The nanobody studied here covers a strand of its target and parts of the nearby helices, a surface that mixes exposed backbone, hydrophobic side chains and charged residues. The target is a putative endonuclease from Bacteroidota. All structures and binding outcomes below come from prediction, not from measurement.

Target sequence: MYFAYILFSPERNKYYIGSCQDIEDRIRKHNTNHNGFTGKTGDWVLKWKEQHLDKASALKREKQIKNWKSRIMIEKLIRA

Starting nanobody: DVQLVESGGGLVNPGGSLRLSCAASGRTVSSYATGWFRQAPGKEREFVVAIFESGGTNDAVSLEGRFTISRDNAKNTVYLQINSLRPEDTAVYYCASLSKGRGAFIGYPEYYDYWGQGTLVTVSS

Co-folded model of the target and the binder:
Amino acid sequence: MYFAYILFSPERNKYYIGSCQDIEDRIRKHNTNHNGFTGKTGDWVLKWKEQHLDKASALKREKQIKNWKSRIMIEKLIRA
Amino acid sequence: DVQLVESGGGLVNPGGSLRLSCAASGRTVSSYATGWFRQAPGKEREFVVAIFESGGTNDAVSLEGRFTISRDNAKNTVYLQINSLRPEDTAVYYCASLSKGRGAFIGYPEYYDYWGQGTLVTVSS
């Protein structure tokens, strides 16, 4: 089972789009995997997820959402 | 033992405002994130807004900022201010306490381990 997902960082006021197999592990890595001396700890919150049967489908969805390049479209998807 | 007790629900007119309270015991609201959810008749439980132990907040995008969360650490109480009430806001409102270390999942009810019994808000049509 795979996921396409959207995270939001309140501090950065930014969305992040990704895909993965283990969503809890991936989000934990996003919130702990920072550039060493930047000192920033991630505050990423899961806003949306979608289940996919295989990796290719999840990746295709991730690329589709990234290609919108539109915060309005991202927020419309999260609302739905 | 952790208990959450919601209060402040009632009947209001469209366009009105209401303040709900969530009195907590067994956990401090400054040490565990608290979320508000609602469930309208015949619908699934829906995330509204939450406050992290840090004091930061996260709200549902669909509610467009009409719902404001705050807390009073001295009273161990979390508040939900609901403004510009609409008939579709009619629901039972629940507060819930998030499992430790699960802040990234604050909008997902399955990550909350304690729930209040709810308080009914009815917005007249």
């Amino acid at each position: 089972m795979y996921f396409a997902y959207i995270l939001f960082s309140p501090e950065r006021n930014k969305y992040y789009i990704g895909s993965c197999q283990d969503i809890e592990d991936r989000i934990r890595k996003h919130n702990t995997n920072h550039n060493g001396f930047t000192g920033k700890t991630g505050d990423w919150v899961l806003k949306w997820k979608e289940q996919h049967l295989d990796k290719a489908s999840a990746l295709k969805r991730e690329k589709q959402i990234k290609n919108w390049k539109s915060r309005i479209m991202i927020e419309k998807l999260i609302r739905a | 033992d952790v208990q959450l007790v919601e209060s402040g629900g009632g009947l209001v007119n469209p366009g009105g405002s209401l303040r709900l309270s969530c009195a907590a015991s067994g956990r401090t609201v400054s040490s565990y994130a608290t979320g508000w959810f609602r469930q309208a008749p015949g619908k699934e439980r829906e995330f509204v807004v939450a406050i992290f132990e840090s004091g930061g907040t996260n709200d549902a995008v669909s509610l467009e900022g009409r719902f404001t969360i705050s807390r009073d650490n001295a009273k161990n109480t979390v508040y939900l201010q609901i403004n510009s009430l609409r008939p579709e806001d009619t629901a039972v409102y629940y507060c819930a306490s998030l499992s430790k270390g699960r802040g990234a999942f604050i909008g997902y009810p399955e990550y909350y381990d304690y729930w209040g019994q709810g308080t009914l808000v009815t917005v007249s049509s």

Residues are numbered sequentially along each chain, not by an antibody scheme. At the start, the binder's CDR3 lies against target E24, I27, L46 and K49, its CDR2 hydrogen-bonds to target K47, and its framework touches target I78 and R79. Each mutant is made from the current lead, initially this design, and compared with it.

## Mutant 1: Y111->W

Binder Y111, in CDR3, rests against target E24 and hydrogen-bonds to it. Computationally, the binder carrying Y111->W binds very unfavorably compared with the current lead and is set aside.

No reliable bound arrangement emerges. Tryptophan is bulkier and lacks tyrosine's hydroxyl, so it may fit poorly beside the target carboxylate.

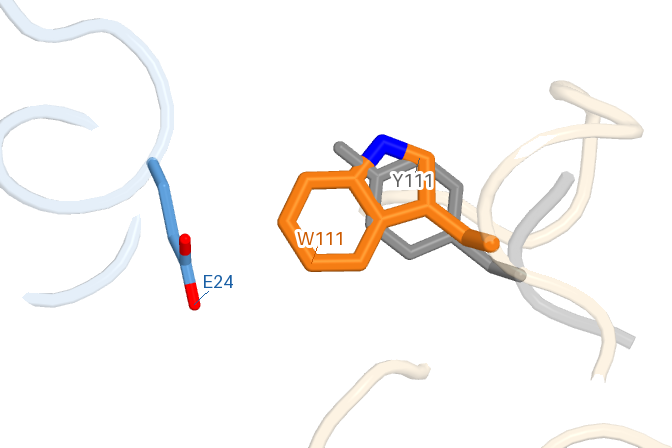
Y111->W beside target E24, with the old side chain in gray, the new one in orange and the target in blue. Each close-up shows one of several predicted models, with close polar atoms joined by dashes; a bond that most other predictions lack is treated as absent in the text.

## Mutant 2: N58->D + A104->Y

Binder N58, in CDR2, hydrogen-bonds to target K47, while A104, in CDR3, pairs its backbone with that of target L46. The predicted effect of these mutations on binding is strongly detrimental.

The binder cannot be placed with confidence. A large ring may disturb the close approach that backbone pairing requires, although the aspartate could also contribute.

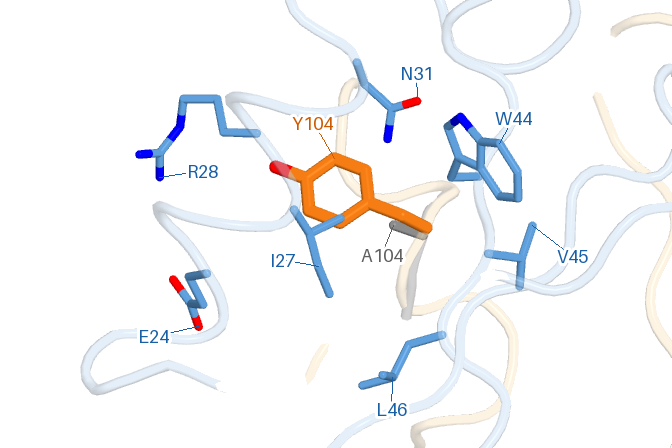
A104->Y among target E24, I27, R28, N31, W44, V45 and L46.

## Mutant 3: R102->Y + Y111->R

Both CDR3 residues engage target E24, R102 through a salt bridge and Y111 through a hydrogen bond and packing. The variant's predicted affinity for the target decreases.

R111 takes over the salt bridge, and Y102 finds no stable contact. Two partners for E24 have become one, which plausibly explains the loss.

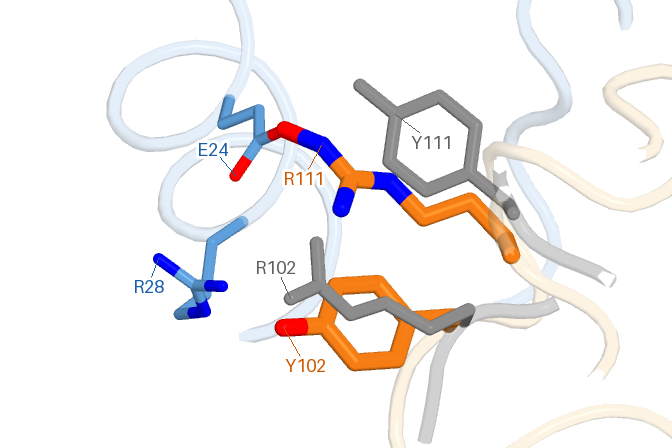
R102->Y + Y111->R near target E24 and R28.

## Mutant 4: Y108->W

Binder Y108, in CDR3, lies against L46 and K49 on the target strand. The Y108->W variant shows better predicted binding and becomes the current lead.

W108 keeps both contacts, reaches target W48 and hydrogen-bonds to the backbone of L46. The indole probably suits this site because it combines a broad packing surface with an NH that can donate to a backbone carbonyl.

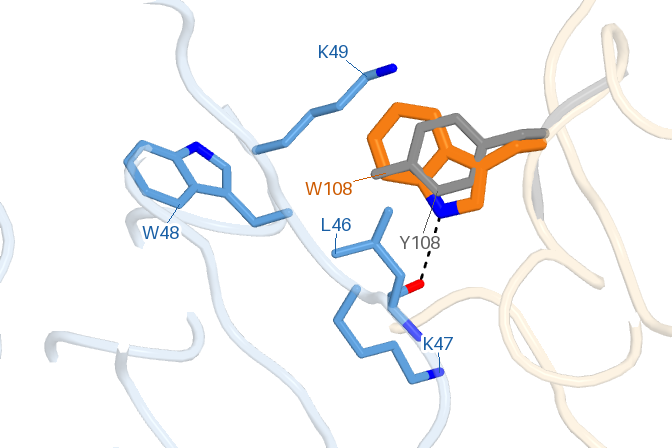
Y108->W beside target L46, K47, W48 and K49.

## Mutant 5: W108->D

Aspartate replaces the new tryptophan, which covers target L46, W48 and K49. In the model, the binder carrying W108->D binds far less favorably than the current lead, so W108 stays.

No dependable complex is found. Despite the target lysines nearby, a negative charge seems a poor substitute for aromatic packing.

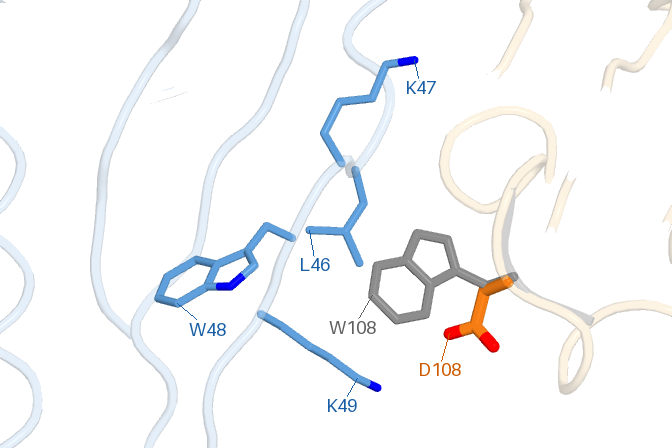
W108->D beside target L46, K47, W48 and K49.

## Mutant 6: D59->K + F105->W

Binder D59, in CDR2, hydrogen-bonds through its backbone to target K47. F105, in CDR3, sits against target E24, I27 and L46. The computed effect of the pair on binding is favorable, and both mutations enter the current lead.

K59 keeps the backbone bond, and W105 extends the packing to target I23, while binder E110 loses a salt bridge to target K49. Wider coverage of the helix is a plausible source of the gain, but neither mutation is tested alone.

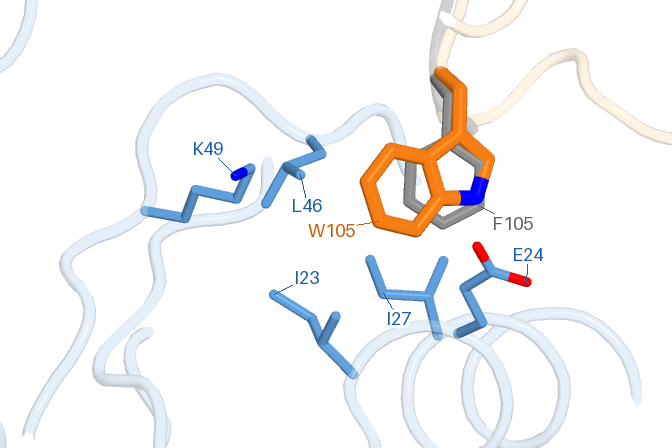
F105->W among target I23, E24, I27, L46 and K49.

## Mutant 7: G56->A + N58->I + K59->D + G103->H

In CDR2, G56 has no lasting target contact, while N58 and the backbone of K59 hydrogen-bond to target K47. In CDR3, G103 only grazes target V45. The variant's predicted affinity increases, and all four mutations pass into the current lead, returning position 59 to aspartate.

A56 still makes no stable contact, and D59 keeps the backbone bond. I58 trades its hydrogen bond for packing against V45, which binder I106 now also contacts. H103 lies against target N31 and D43 and hydrogen-bonds to N31 and the backbone of G42. Both the hydrophobic cluster and the polar contacts may help, though their shares cannot be separated.

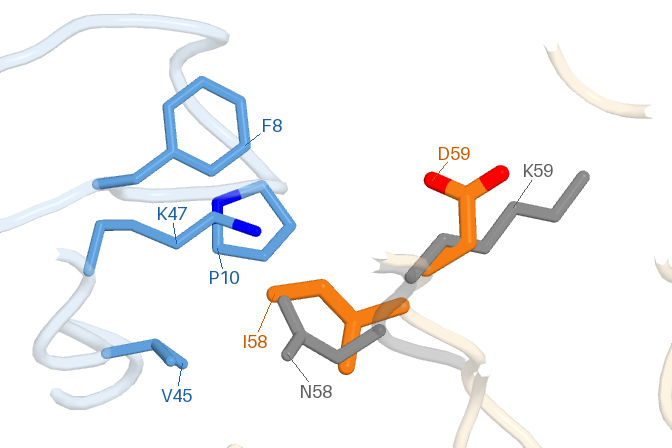
N58->I + K59->D near target F8, P10, V45 and K47.

## Mutant 8: I58->T + A104->L

Binder I58 rests on target V45, and A104 makes the backbone bond to target L46. This variant shows much poorer predicted binding.

T58 hydrogen-bonds to target K47. L104 keeps its backbone bond and touches target I27, V45 and L46, and binder F52 gains contact with V45. However, binder V61 loses target R79, W105 loses I27, and Y111 loses its hydrogen bond to E24. The leucine may be shifting the binder out of its seat, although the threonine could share the blame.

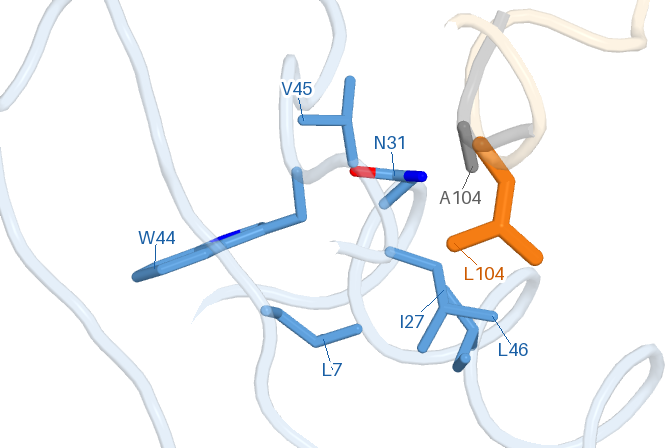
A104->L among target L7, I27, N31, W44, V45 and L46.

## Mutant 9: F52->Y + A104->V + I106->D + Y111->D

Binder F52, in CDR2, brushes target V45. In CDR3, A104 bonds to target L46, I106 lies against V45, and Y111 engages E24. Computationally, the binder carrying all four mutations compares very unfavorably with the current lead.

Its position on the target is uncertain, and no single cause can be identified. One aspartate would put charge against a valine and the other would face a like charge, both generally costly.

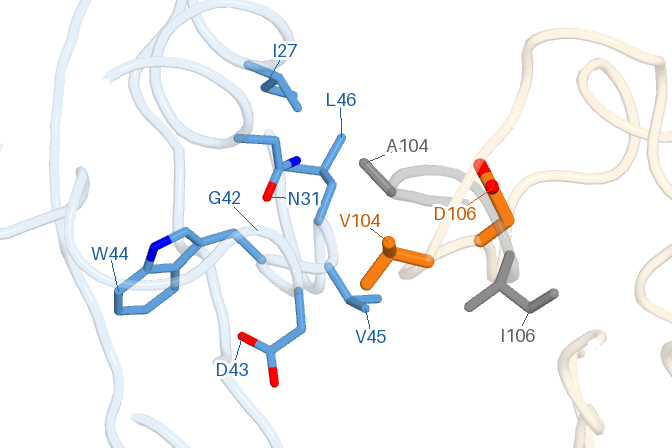
A104->V + I106->D, overlaid on the current lead's pose, near target I27, N31 and G42 through L46.

## Mutant 10: I106->Y + Y111->S

Binder I106 contacts target V45, and Y111 holds target E24. The modelled effect of these mutations on binding is severely detrimental.

No convincing binding mode remains. Tyrosine may be too large beside V45, and serine, despite its hydroxyl, is probably too short to replace Y111.

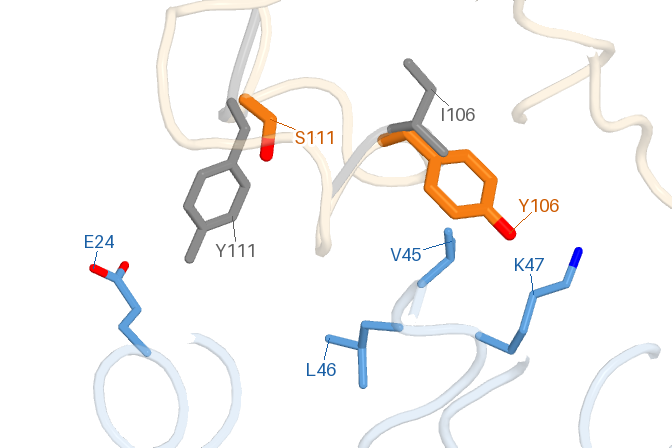
I106->Y + Y111->S, overlaid on the current lead's pose, near target E24, V45, L46 and K47.

## Mutant 11: I58->Y + A104->Y + W105->F + W108->Y

Binder I58 touches target V45, while A104, W105 and W108 converge on target L46, with W105 also covering the adjacent helix. The variant's computed affinity decreases sharply.

There is no trustworthy complex to inspect. F105 and Y108 both make contacts in the starting design, so suspicion falls more on the tyrosines at 58 and 104.

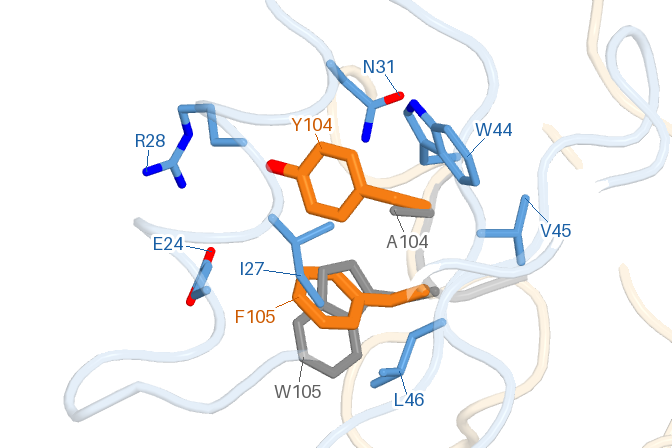
A104->Y + W105->F among target E24, I27, R28, N31, W44, V45 and L46.

## Mutant 12: I106->T + Y111->F

These mutations alter the binder's I106, which rests on target V45, and Y111, which hydrogen-bonds to target E24. The variant shows poorer predicted binding.

T106 and F111 only skim their respective partners. Threonine offers less hydrophobic surface and phenylalanine has no hydroxyl, so either could account for the decline.

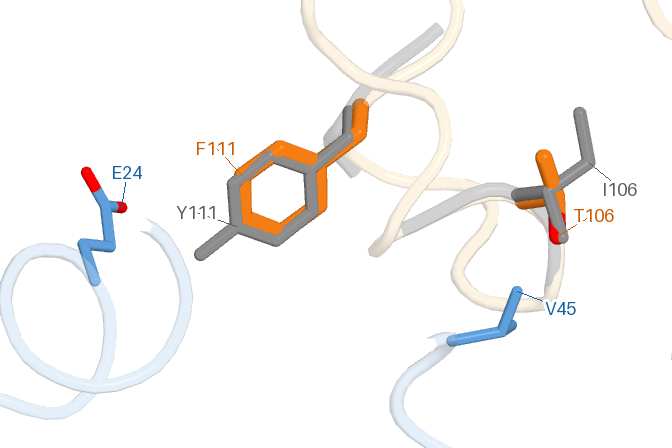
I106->T + Y111->F near target V45 and E24.

## Mutant 13: I106->N

Here binder I106, the CDR3 partner of target V45, changes alone. The binder carrying I106->N is predicted to bind far less favorably than the current lead.

It no longer adopts a well-defined pose. Asparagine is roughly similar in size but polar, which suggests that hydrophobic character matters here.

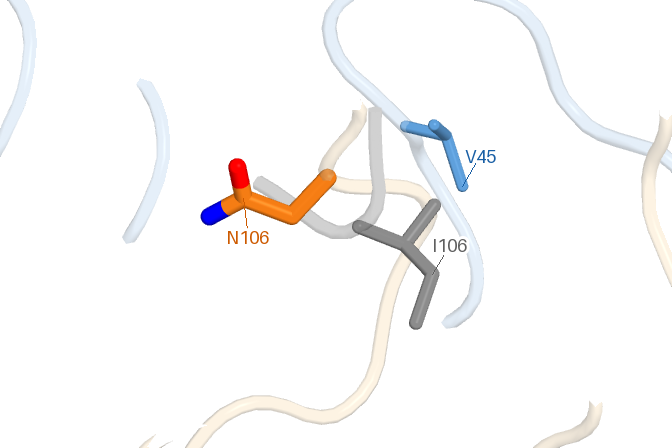
I106->N, overlaid on the current lead's pose, beside target V45.

## Mutant 14: D59->I + W108->Y

Binder D59 bonds through its backbone to target K47, and W108 spans target L46, W48 and K49. The predicted effect of the pair on binding is strongly detrimental.

I59 preserves the backbone bond. Y108 still touches L46 and K49 but loses W48 and the hydrogen bond to L46. This agrees with the earlier preference for tryptophan, though I59 may add a cost that the contacts do not reveal.

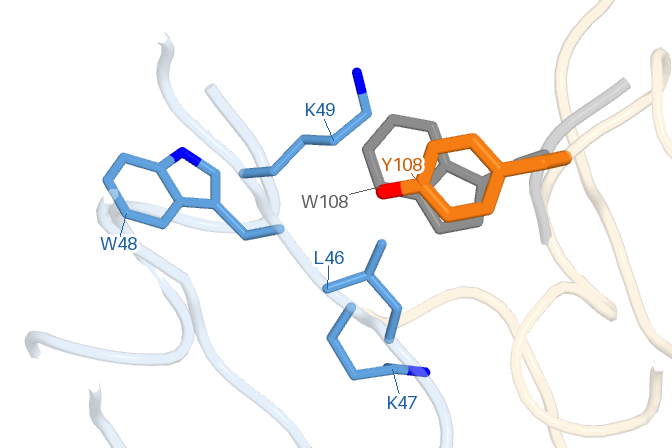
W108->Y beside target L46, K47, W48 and K49.

## Mutant 15: A104->F

Binder A104, backbone partner of target L46, is now mutated by itself. The A104->F variant's predicted affinity decreases greatly.

F104 retains the backbone bond and touches target L7, I27, W44, V45 and L46, so its contacts alone do not explain the result. Fitting a ring this close to the strand may strain the loop or its surroundings. Touching more of the target need not mean fitting it better.

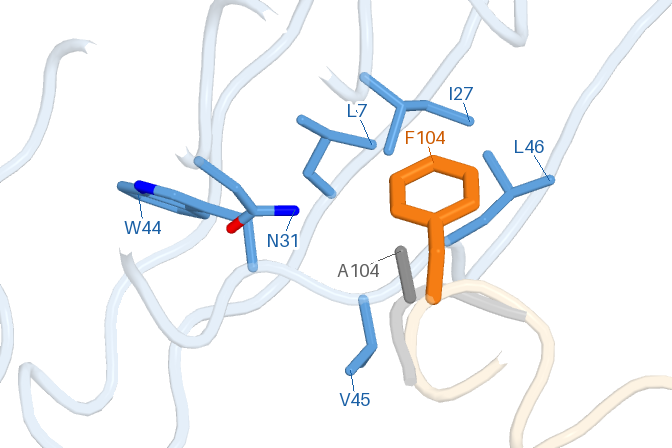
A104->F among target L7, I27, N31, W44, V45 and L46.

## Mutant 16: I58->Y + A104->Y

Tyrosines replace binder I58, against target V45, and A104, against target L46, this time with W105 and W108 retained. The variant shows far poorer modelled binding.

Again the binder cannot be placed reliably, so this pair is sufficient to disrupt the predicted complex. Bulk at 104 is the likely problem, while the role of Y58 remains unresolved.

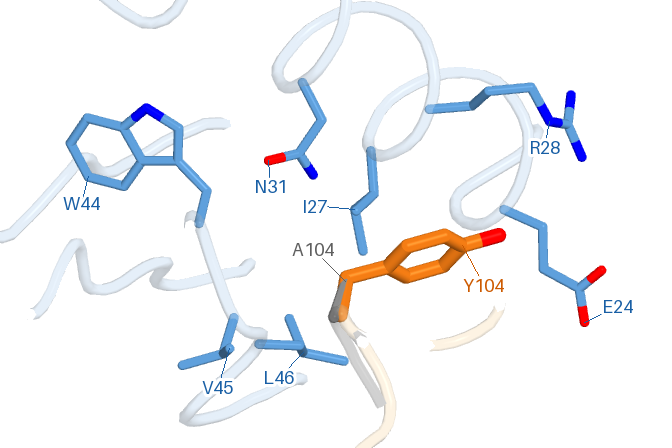
A104->Y among target E24, I27, R28, N31, W44, V45 and L46.

## Mutant 17: H103->I

Binder H103 hydrogen-bonds to target N31 and G42 and leans on D43. Computationally, the binder carrying H103->I binds unfavorably compared with the current lead.

I103 makes only glancing contact with target G42 and V45, and new packing between binder F52 and V45 does not compensate. An aliphatic side chain cannot supply the hydrogen bonds that this polar patch appears to reward.

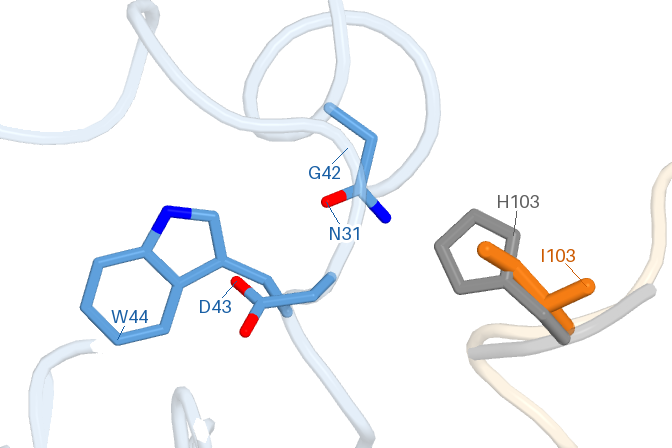
H103->I near target N31, G42, D43 and W44.

## The resulting design

The best design overall is mutant 7, which is predicted to bind far better than the starting nanobody and has a confidently modelled interface. Relative to the start, it carries G56->A + N58->I + G103->H + F105->W + Y108->W.

Final sequence: DVQLVESGGGLVNPGGSLRLSCAASGRTVSSYATGWFRQAPGKEREFVVAIFESGATIDAVSLEGRFTISRDNAKNTVYLQINSLRPEDTAVYYCASLSKGRHAWIGWPEYYDYWGQGTLVTVSS

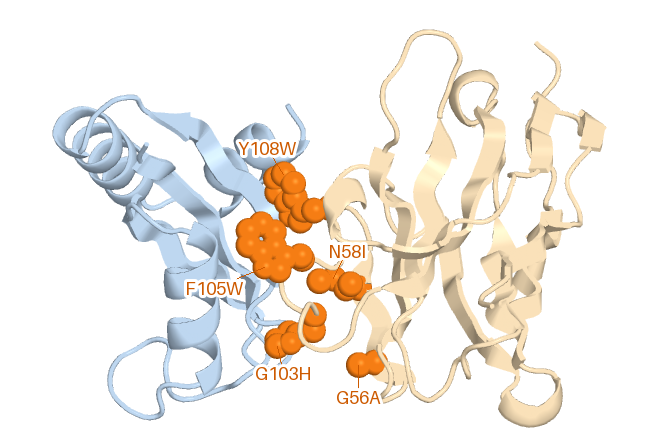
The final complex, with the target in pale blue, the binder in pale orange and side chains that differ from the start as orange spheres.

## What this target wants

The predictions favor a binder that follows the target strand from V45 to K49, with backbone hydrogen bonds from binder positions 59 and 104 and hydrophobic packing around them. Tryptophan is preferred at 108 and isoleucine at 106. Binder W105, against the helix, and I58, against target V45, fit this pattern, although each arrives alongside other mutations. Framework V61 and S62 add contacts around target R79 but are never varied.

At the polar margins, the predictions favor rings that can hydrogen-bond: binder H103 for target N31 and G42, and binder Y111 for target E24.

They disfavor enlarging A104, since every mutant that does so fares much worse, even when it gains contacts. They also argue against polar residues at 106, aspartate at 108, isoleucine at 103, and replacing Y111, even with another aromatic residue.